# Changing a minibinder against a VRR-NUC domain protein

The target is a VRR-NUC domain-containing protein from Micromonospora craterilacus: MPPKTRTRPPGAKPRSREEAEQQEAVIELIQTGFRPVRVAHFRPVEIRPGKWITPVQGDGAGWLDLAIAGPGGQLFRELKSSTGKVEPEQQVWMDLLAAGGADVGVWRPGDLLSRRIGRELAAIRRPRRTAPPPAGVSLVDVDLEAFQLALEHIRETDPTSPAGRIATDALRRQHAAKEASRG

The starting binder has 72 residues: MKYQLFFIEPNGKLQPITLGDDDPTLAIFDTKEDAEKFFKAQLKGFAKMPAVKKFLKNFPDKQKKIKEVPDV

Folding the sequences together gives this model.
Amino acid sequence: MPPKTRTRPPGAKPRSREEAEQQEAVIELIQTGFRPVRVAHFRPVEIRPGKWITPVQGDGAGWLDLAIAGPGGQLFRELKSSTGKVEPEQQVWMDLLAAGGADVGVWRPGDLLSRRIGRELAAIRRPRRTAPPPAGVSLVDVDLEAFQLALEHIRETDPTSPAGRIATDALRRQHAAKEASRG
Amino acid sequence: MKYQLFFIEPNGKLQPITLGDDDPTLAIFDTKEDAEKFFKAQLKGFAKMPAVKKFLKNFPDKQKKIKEVPDV
């Protein structure tokens, strides 16, 4: 068989060139301007000529582009173009991280020039002052808000299911209780 | 009257620009010339980072907007 021309086939590359340039710019910004903040990033690696992989193990599908940590906190960020959409697998990761209390979000090109990226990095660059909750903060009110949001989510997801009907009835009772307490 | 500096997203949405990373003050100036000077200085500072400079080549000065805003 004649030898084939050596064009490397395109590997499984998760990012366009423009998105790769954005990631490199953000990594450089963090590393040169925001020490001791550290950034971990995922990008395709060439393990052999013509063979590219994303080195993500476990439930790696949809893992975010950047994991960022500083003395004042952590950020998990997906990089998107100005019009890019979060993919379903990415949304699953973002929802789980956010439910666990992580600071999760999307950075777009404009966030660099508007200084949103810089402000978020600066906010974690220094240790934060920790304080107990102020006197007068009602933990009961916080719990009720979280419970209401969960009920609204269940109702919106599957309103005709048994769980959806229970959530609808609970929200109706909560509204009636709020109306009875006005005055 | 004052002049506020924005970044224009490709969909036309305006993003306000702040004076710095530790300074949430909006970039609002007494003159349009000062807003222009600030924006150019910001780009010049970012251009000192080669990867940022390469990325920013896709977003020339036309991606900025200076809006006249009330003093109040």

The site on the target includes a helical stretch from Glu18 to Thr32, a mostly helical region from Pro109 to Ala122, and loop residues such as Phe34 and Ser82. All structures and binding effects described here are computed by a predictive model, not measured at the bench. Each design changes the binder and is compared with the parent sequence, the best one up to that point.

## p.Phe7Leu, p.Asp21Ser and p.Met49Ala

What happens when one strand residue and two loop residues get smaller?

The changes are expected to hurt greatly. In the parent, Phe7 rests on target Gly110 and Leu113, Asp21 forms a salt bridge with target Arg115, and Met49 lies against target Glu28 and Leu29. The variant cannot be placed reliably, so the cost of each change is unknown.

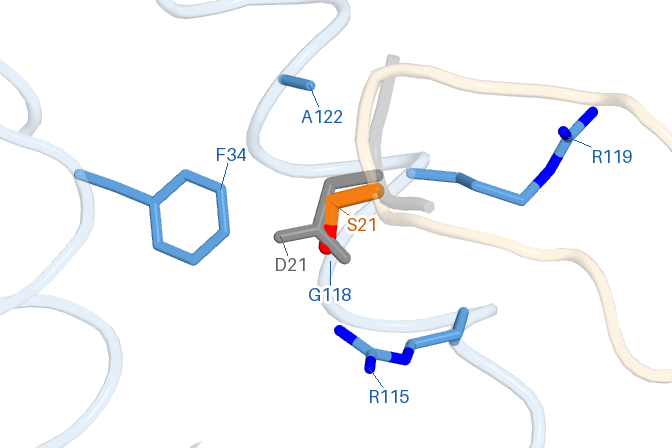
p.Asp21Ser near target Phe34, Arg115 and Gly118, with the old side chain gray, the new one orange and target residues blue. Only one of the repeated predictions is pictured each time, with dashes for its possible hydrogen bonds; the text counts only contacts that most of the models share.

## p.Leu43Ala, p.Phe46Leu and p.Phe55Arg

How does the binder respond to trimming helix 1 and adding a charge to helix 2?

This is predicted to be strongly deleterious, and the binding pose becomes uncertain. The parent's Leu43 only grazes target Leu113, but Phe46 covers target Leu112 and Leu113, and Phe55 nestles among target Glu21, Gln22, Ala25, Pro109 and Leu112. Removing both rings probably strips away nonpolar packing that arginine is ill suited to replace.

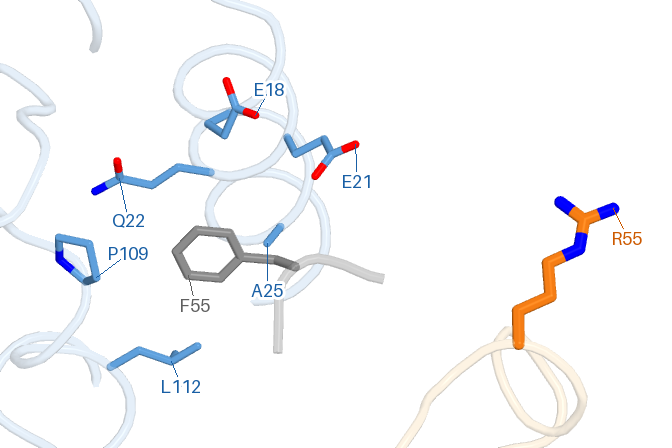
p.Phe55Arg, laid onto the parent's pose, near target Glu21, Ala25, Pro109 and Leu112.

## p.Phe46Leu and p.Lys54Glu

What if leucine in helix 1 comes with a charge reversal in helix 2?

The pair is expected to hurt. Leu46 hardly reaches target Leu113 and leaves target Leu112. Lys54 lay against target Glu21, where Glu54 now brings like charges together. Lost packing and repulsion may both contribute, although binder Gln42 gains contact with target Arg115.

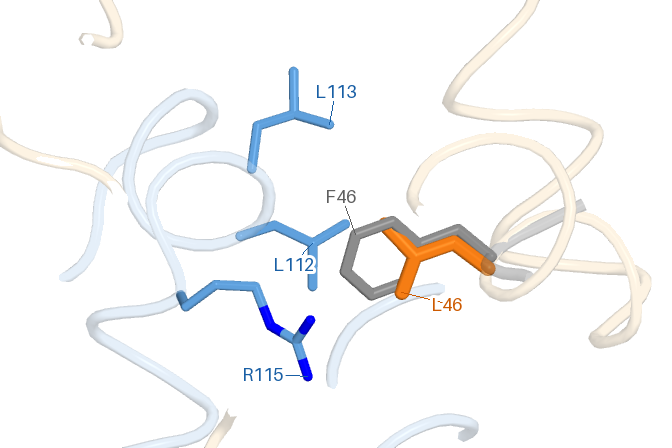
p.Phe46Leu beside target Leu112, Leu113 and Arg115.

## p.Ala51Leu and p.Leu56Asn

Can helix 2 trade a leucine at one position for a leucine at another?

The trade is predicted to be highly deleterious. The parent's Ala51 sits against target Glu24 and Glu28, and Leu56 against target Leu113. Polar asparagine seems a poor partner for that leucine, but without a dependable pose the explanation is tentative.

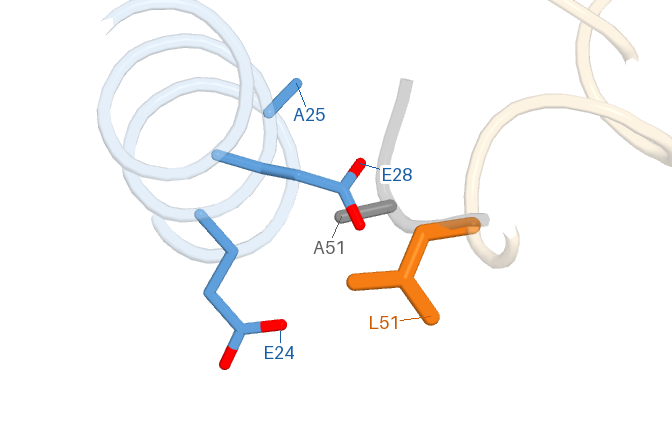
p.Ala51Leu, laid onto the parent's pose, near target Glu24, Ala25 and Glu28.

## p.Phe46Ser, p.Ala47Gly and p.Phe55Met

What follows from serine and glycine in helix 1 and methionine in helix 2?

These changes are expected to hurt, and the model settles on no clear arrangement. The rings that met target Leu112 are both gone. Ala47 had no regular partner on the target, though glycine could loosen its helix.

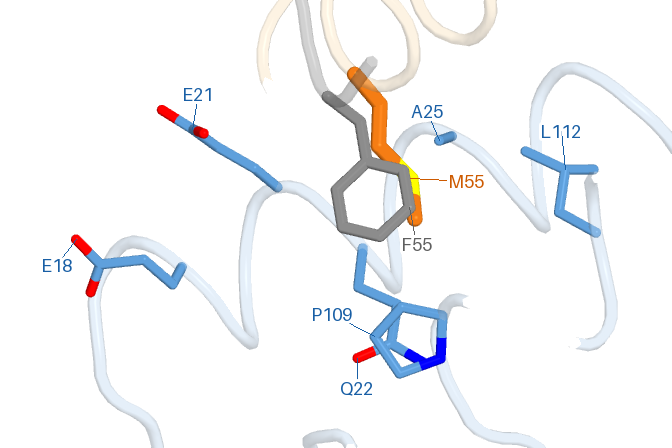
p.Phe55Met, laid onto the parent's pose, near target Gln22, Ala25, Pro109 and Leu112.

## p.Ala51Arg and p.Leu56Ala

How does helix 2 fare with arginine and alanine at these positions?

The design is predicted to be deleterious. Arg51 keeps alanine's contacts and adds a salt bridge to target Glu28. However, Ala56 scarcely reaches target Leu113, binder Phe46 loses that residue, and binder Lys54 leaves target Glu21. These losses may outweigh the bridge and some added packing around target Leu29 and Thr32.

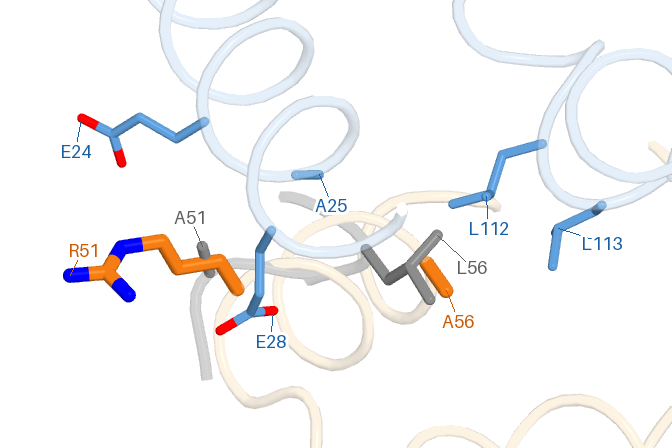
p.Ala51Arg and p.Leu56Ala with target Glu24, Glu28 and Leu113.

## p.Ile8Lys, p.Gly20Ser and p.Val52Leu

What do changes in strand 1, a loop and helix 2 do together?

They are expected to help, and this design becomes the parent sequence. Leu52 keeps valine's contact with target Ala25 and its backbone hydrogen bond to target Glu28, while extending to target Leu29 and Leu112. Position 8 has no lasting target contact, and position 20 still just brushes target Arg115 and Arg119. Fuller hydrophobic packing is the likeliest reason, though it is not tested alone.

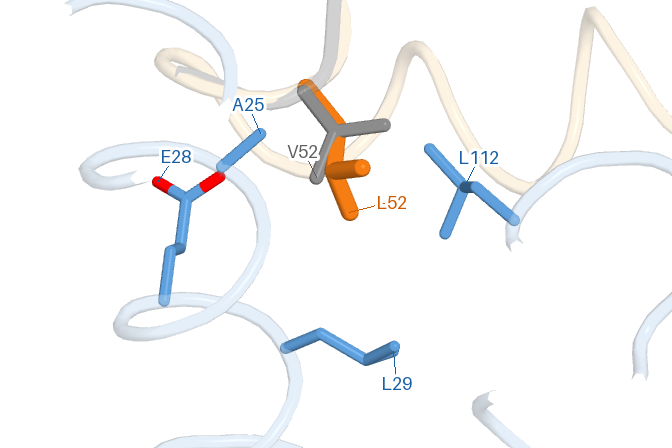
p.Val52Leu among target Ala25, Glu28, Leu29 and Leu112.

## p.Phe7Tyr and p.Glu9Leu

How does strand 1 take an added hydroxyl and the removal of an acid?

The combination is expected to hurt. Tyr7 meets target Gly110 and Leu113 as phenylalanine did, while Leu9 gives up glutamate's faint contact with target Ser82. These small differences do not clearly explain the result.

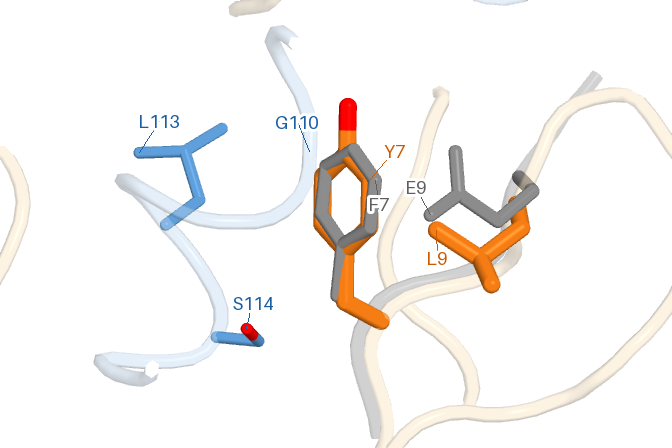
p.Phe7Tyr and p.Glu9Leu, with the parent laid onto the new pose, and target Gly110, Leu113 and Ser114.

## p.Glu9Asp and p.Gln15Trp

What comes of a shorter acid in strand 1 and a large ring in strand 2?

The pair is predicted to be beneficial, and both changes pass into the parent sequence. Asp9 settles against target Ser82. Gln15 hydrogen-bonded to target Asp111 and Ser114, whereas Trp15 spreads over target Arg108, Gly110 and Asp111. The new packing may repay those lost bonds, as well as the contacts lost from binder Pro10 to target Ser82 and binder Phe46 to target Leu112.

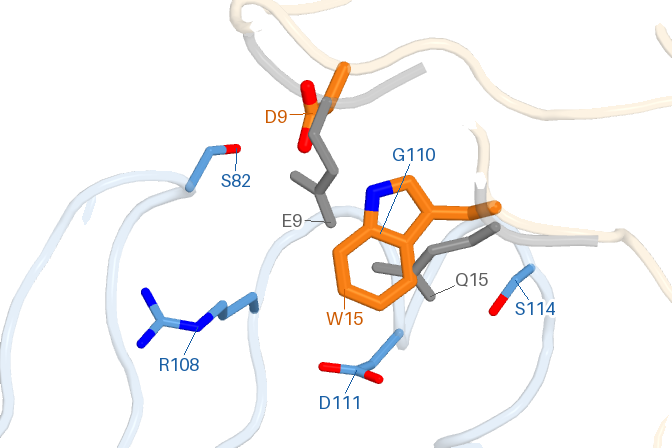
p.Gln15Trp and p.Glu9Asp with target Ser82, Arg108, Gly110 and Asp111.

## p.Asp34Glu and p.Pro60Gly

What is the effect of a longer acid in helix 1 and a more flexible loop?

Both are carried forward, because together they are expected to help. Neither position touches the target consistently, before or after, and binder Ile17 loses contact with target Ser114. The contacts do not account for the gain.

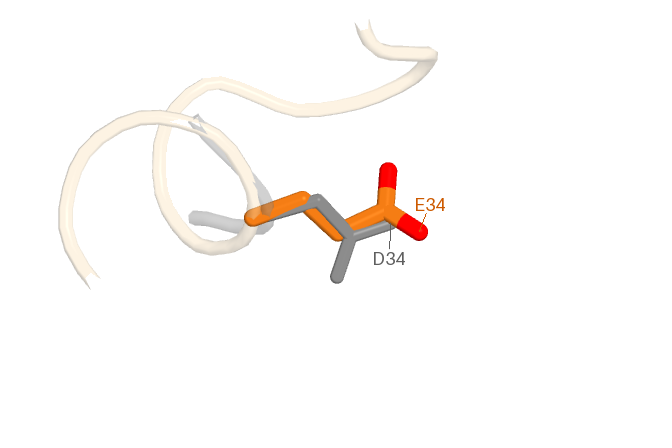
p.Asp34Glu, with no target residue near enough to be drawn.

## p.Pro16Tyr and p.Phe59Glu

How does the design fare with tyrosine in strand 2 and glutamate after helix 2?

A strongly deleterious effect is predicted, with no trustworthy pose. The parent's Pro16 only skims target Ser114, but Phe59 lies on target Pro109 and Leu113. A carboxylate probably suits that nonpolar surface badly, and losing proline could also alter the strand.

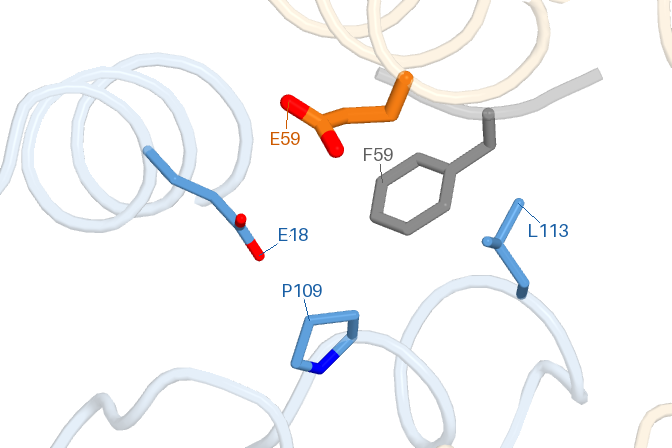
p.Phe59Glu, laid onto the parent's pose, near target Glu18, Pro109 and Leu113.

## p.Pro24Ala and p.Phe46Thr

What if a loop proline becomes alanine and helix 1 receives threonine?

This is expected to hurt badly. Position 24 remains at the fringe of target Arg119, but Thr46 loses phenylalanine's hold on target Leu113. Binder Gln42 also loses its hydrogen bond to that residue's backbone, and binder Leu52 leaves target Leu29. The smaller side chain may unsettle its neighbors more than new contacts, including a salt bridge from binder Lys54 to target Glu21, can offset.

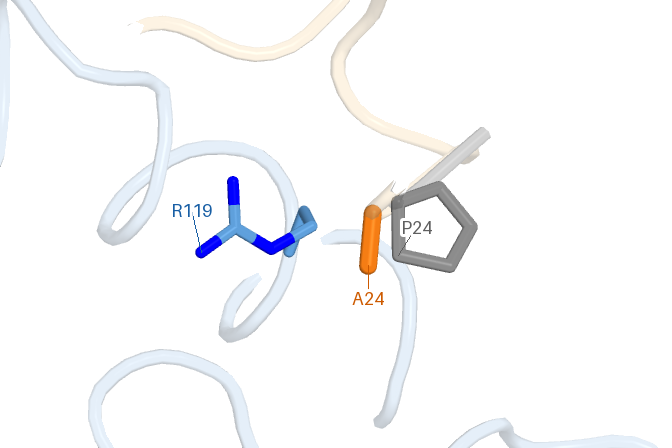
p.Pro24Ala beside target Arg119.

## p.Leu56Ile and p.Asn58His

How does helix 2 respond to isoleucine and histidine?

The result is predicted to be neutral, so the parent sequence stays. Ile56 makes less contact with target Leu113 than leucine does. His58 preserves asparagine's hydrogen bond to target Glu21 and adds contact with target Glu18. A small loss and gain may cancel, or neither may matter much.

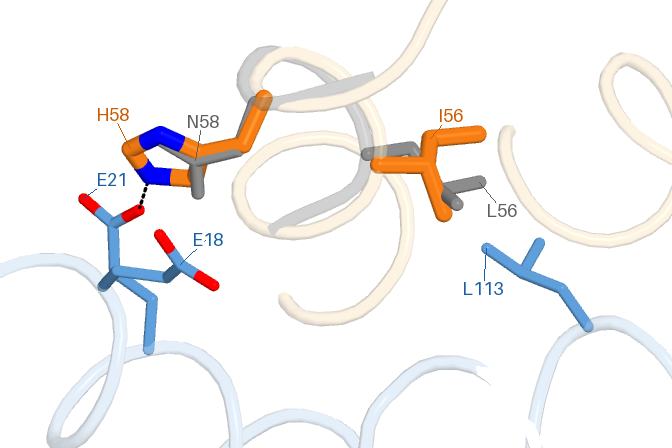
p.Asn58His and p.Leu56Ile, with the parent laid onto the new pose, near target Glu18, Glu21 and Leu113.

## p.Phe7Pro, p.Ser20Gln and p.Phe59Ile

What happens with proline in strand 1 and new residues in two loops?

The set is expected to hurt severely. Pro7 and Ile59 still touch target Leu113, but lose target Gly110 and Pro109, respectively. Gln20 stays as peripheral as serine. Binder Asp9 and Gln42 also lose contacts, while Ile17 gains some. The rings probably cover this surface better, and proline may distort the strand.

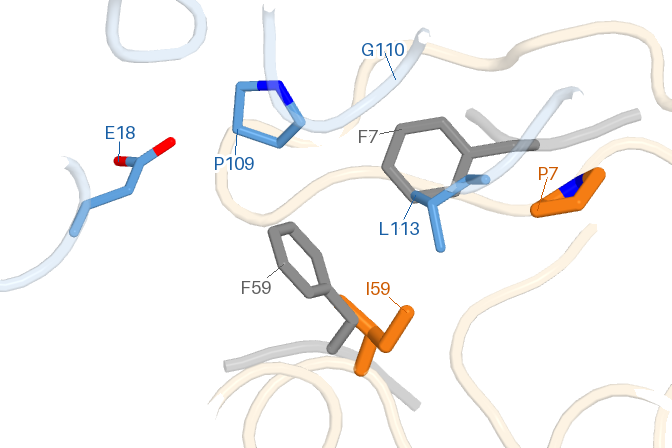
p.Phe7Pro and p.Phe59Ile near target Pro109, Gly110 and Leu113.

## p.Asp9Asn and p.Phe55Leu

What do an amide in strand 1 and leucine in helix 2 bring?

They are predicted to be highly deleterious. Asn9 lets go of target Ser82. Leu55 retains target Glu21, Gln22 and Pro109 but misses target Ala25 and Leu112, suggesting that it underfills the space. Binder Trp15 also shifts from target Gly110 and Asp111 to target Arg116.

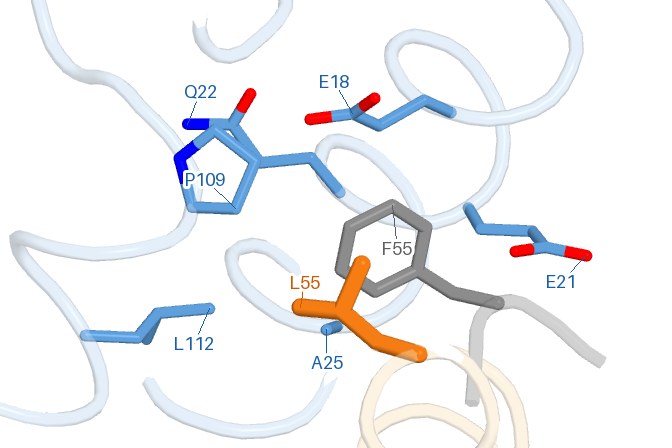
p.Phe55Leu among target Glu21, Gln22, Ala25, Pro109 and Leu112.

## p.Thr18Asp and p.Ala51Gly

How do an acidic loop residue and a glycine in helix 2 combine?

The two are expected to hurt. Asp18 keeps the backbone pairing with target Ser114 and turns threonine's hydrogen bond to target Arg119 into a salt bridge. Gly51 keeps its backbone bond to target Glu28 but loses alanine's packing there and on target Glu24. That loss, or a floppier helix, may outweigh this bridge and another from binder Lys54 to target Glu24.

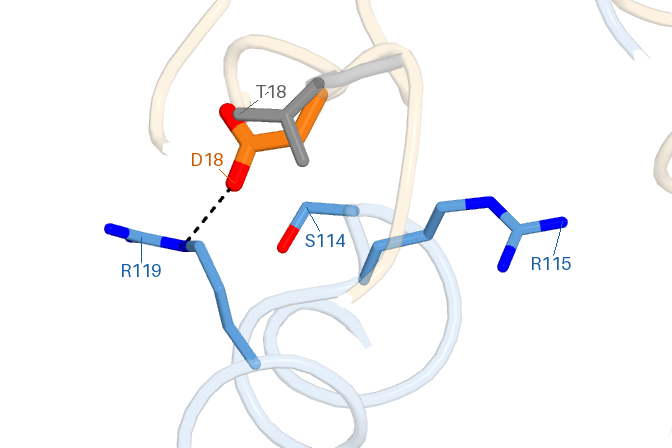
p.Thr18Asp, with the parent laid onto the new pose, near target Ser114, Arg115 and Arg119.

## p.Asp21Asn and p.Pro50Thr

What results from neutralizing a loop acid and starting helix 2 with threonine?

A large deleterious effect is predicted. Asn21 stays against target Phe34 and Gly118, but its link to target Arg115 is a hydrogen bond in place of a salt bridge. Thr50 gains a backbone hydrogen bond to target Glu28, which proline only brushed, while binder Leu52 loses target Leu29. The missing charge and the loss of proline's rigidity are both plausible causes.

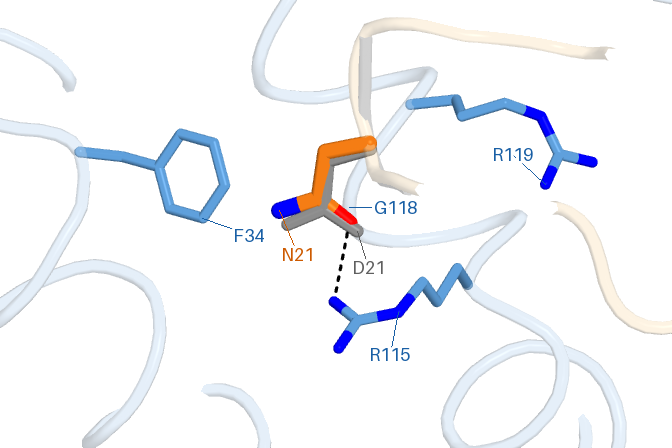
p.Asp21Asn, with the parent laid onto the new pose, near target Phe34, Arg115 and Gly118.

## p.Pro10Ser and p.Asn11Gln

How does the loop between the strands take serine and glutamine?

These changes are expected to hurt greatly. In this parent, Pro10 rests on target Ser82 and Asn11 hydrogen-bonds to its backbone. Ser10 makes only a glancing contact, and Gln11 trades the bond for contact with target Thr83. Binder Phe59 also moves from target Pro109 toward target Arg17, Glu18 and Glu21. The original loop may help fix the binder's orientation.

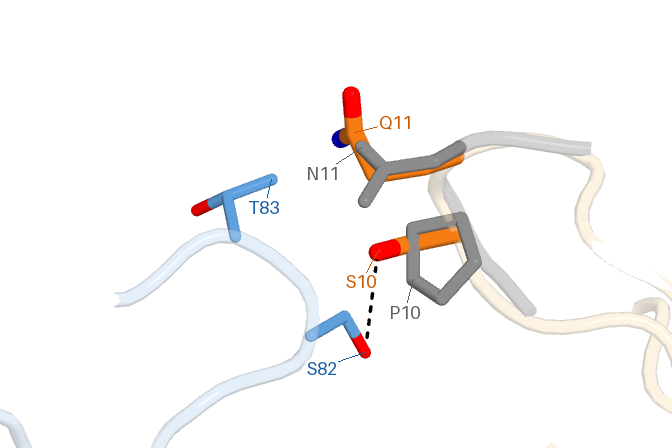
p.Asn11Gln and p.Pro10Ser, with the parent laid onto the new pose, near target Ser82 and Thr83.

## The resulting binder

The best design overall has this sequence: MKYQLFFKDPNGKLWPITLSDDDPTLAIFDTKEEAEKFFKAQLKGFAKMPALKKFLKNFGDKQKKIKEVPDV

It carries p.Ile8Lys, p.Glu9Asp, p.Gln15Trp, p.Gly20Ser, p.Asp34Glu, p.Val52Leu and p.Pro60Gly. It is predicted to bind far better than the starting binder, and its interface is modelled with confidence.

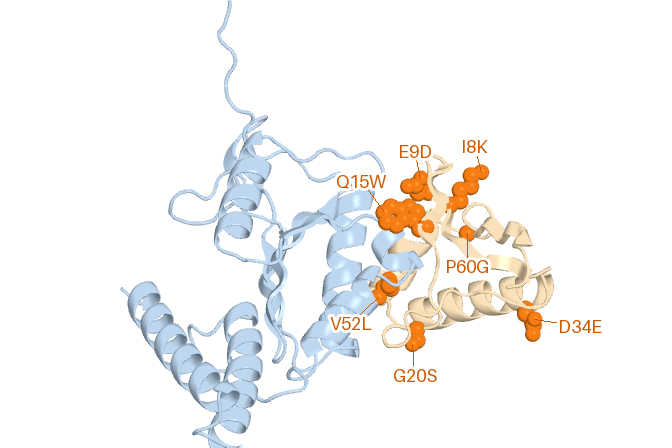
The whole final complex, with the target pale blue, the binder pale orange and side chains that differ from the start as orange spheres.

## What this target wants from a binder

The predictions favor broad hydrophobic coverage of target Ala25, Leu29, Pro109, Gly110, Leu112 and Leu113. The binder supplies it with phenylalanines at 7, 46, 55 and 59, leucines at 52 and 56, Met49 and Trp15. Isoleucine at 56 appears tolerable alongside His58.

Around that core, they favor binder Asp21 paired with target Arg115, Gln42 bonded to target Arg115 and the Leu113 backbone, and Thr18 bonded to target Ser114 and Arg119. Binder Asp9, Pro10 and Asn11 meet target Ser82. Facing the target's acidic helix, the preferred binder residues are a small Ala51, a positive Lys54 and a hydrogen-bond donor at 58.

Since every design combines changes, these preferences are inferences. The predictions argue against shrinking or charging the binder's phenylalanines, placing an acid beside target Glu21, removing the acid that faces target Arg115, and giving up packing in exchange for a new salt bridge.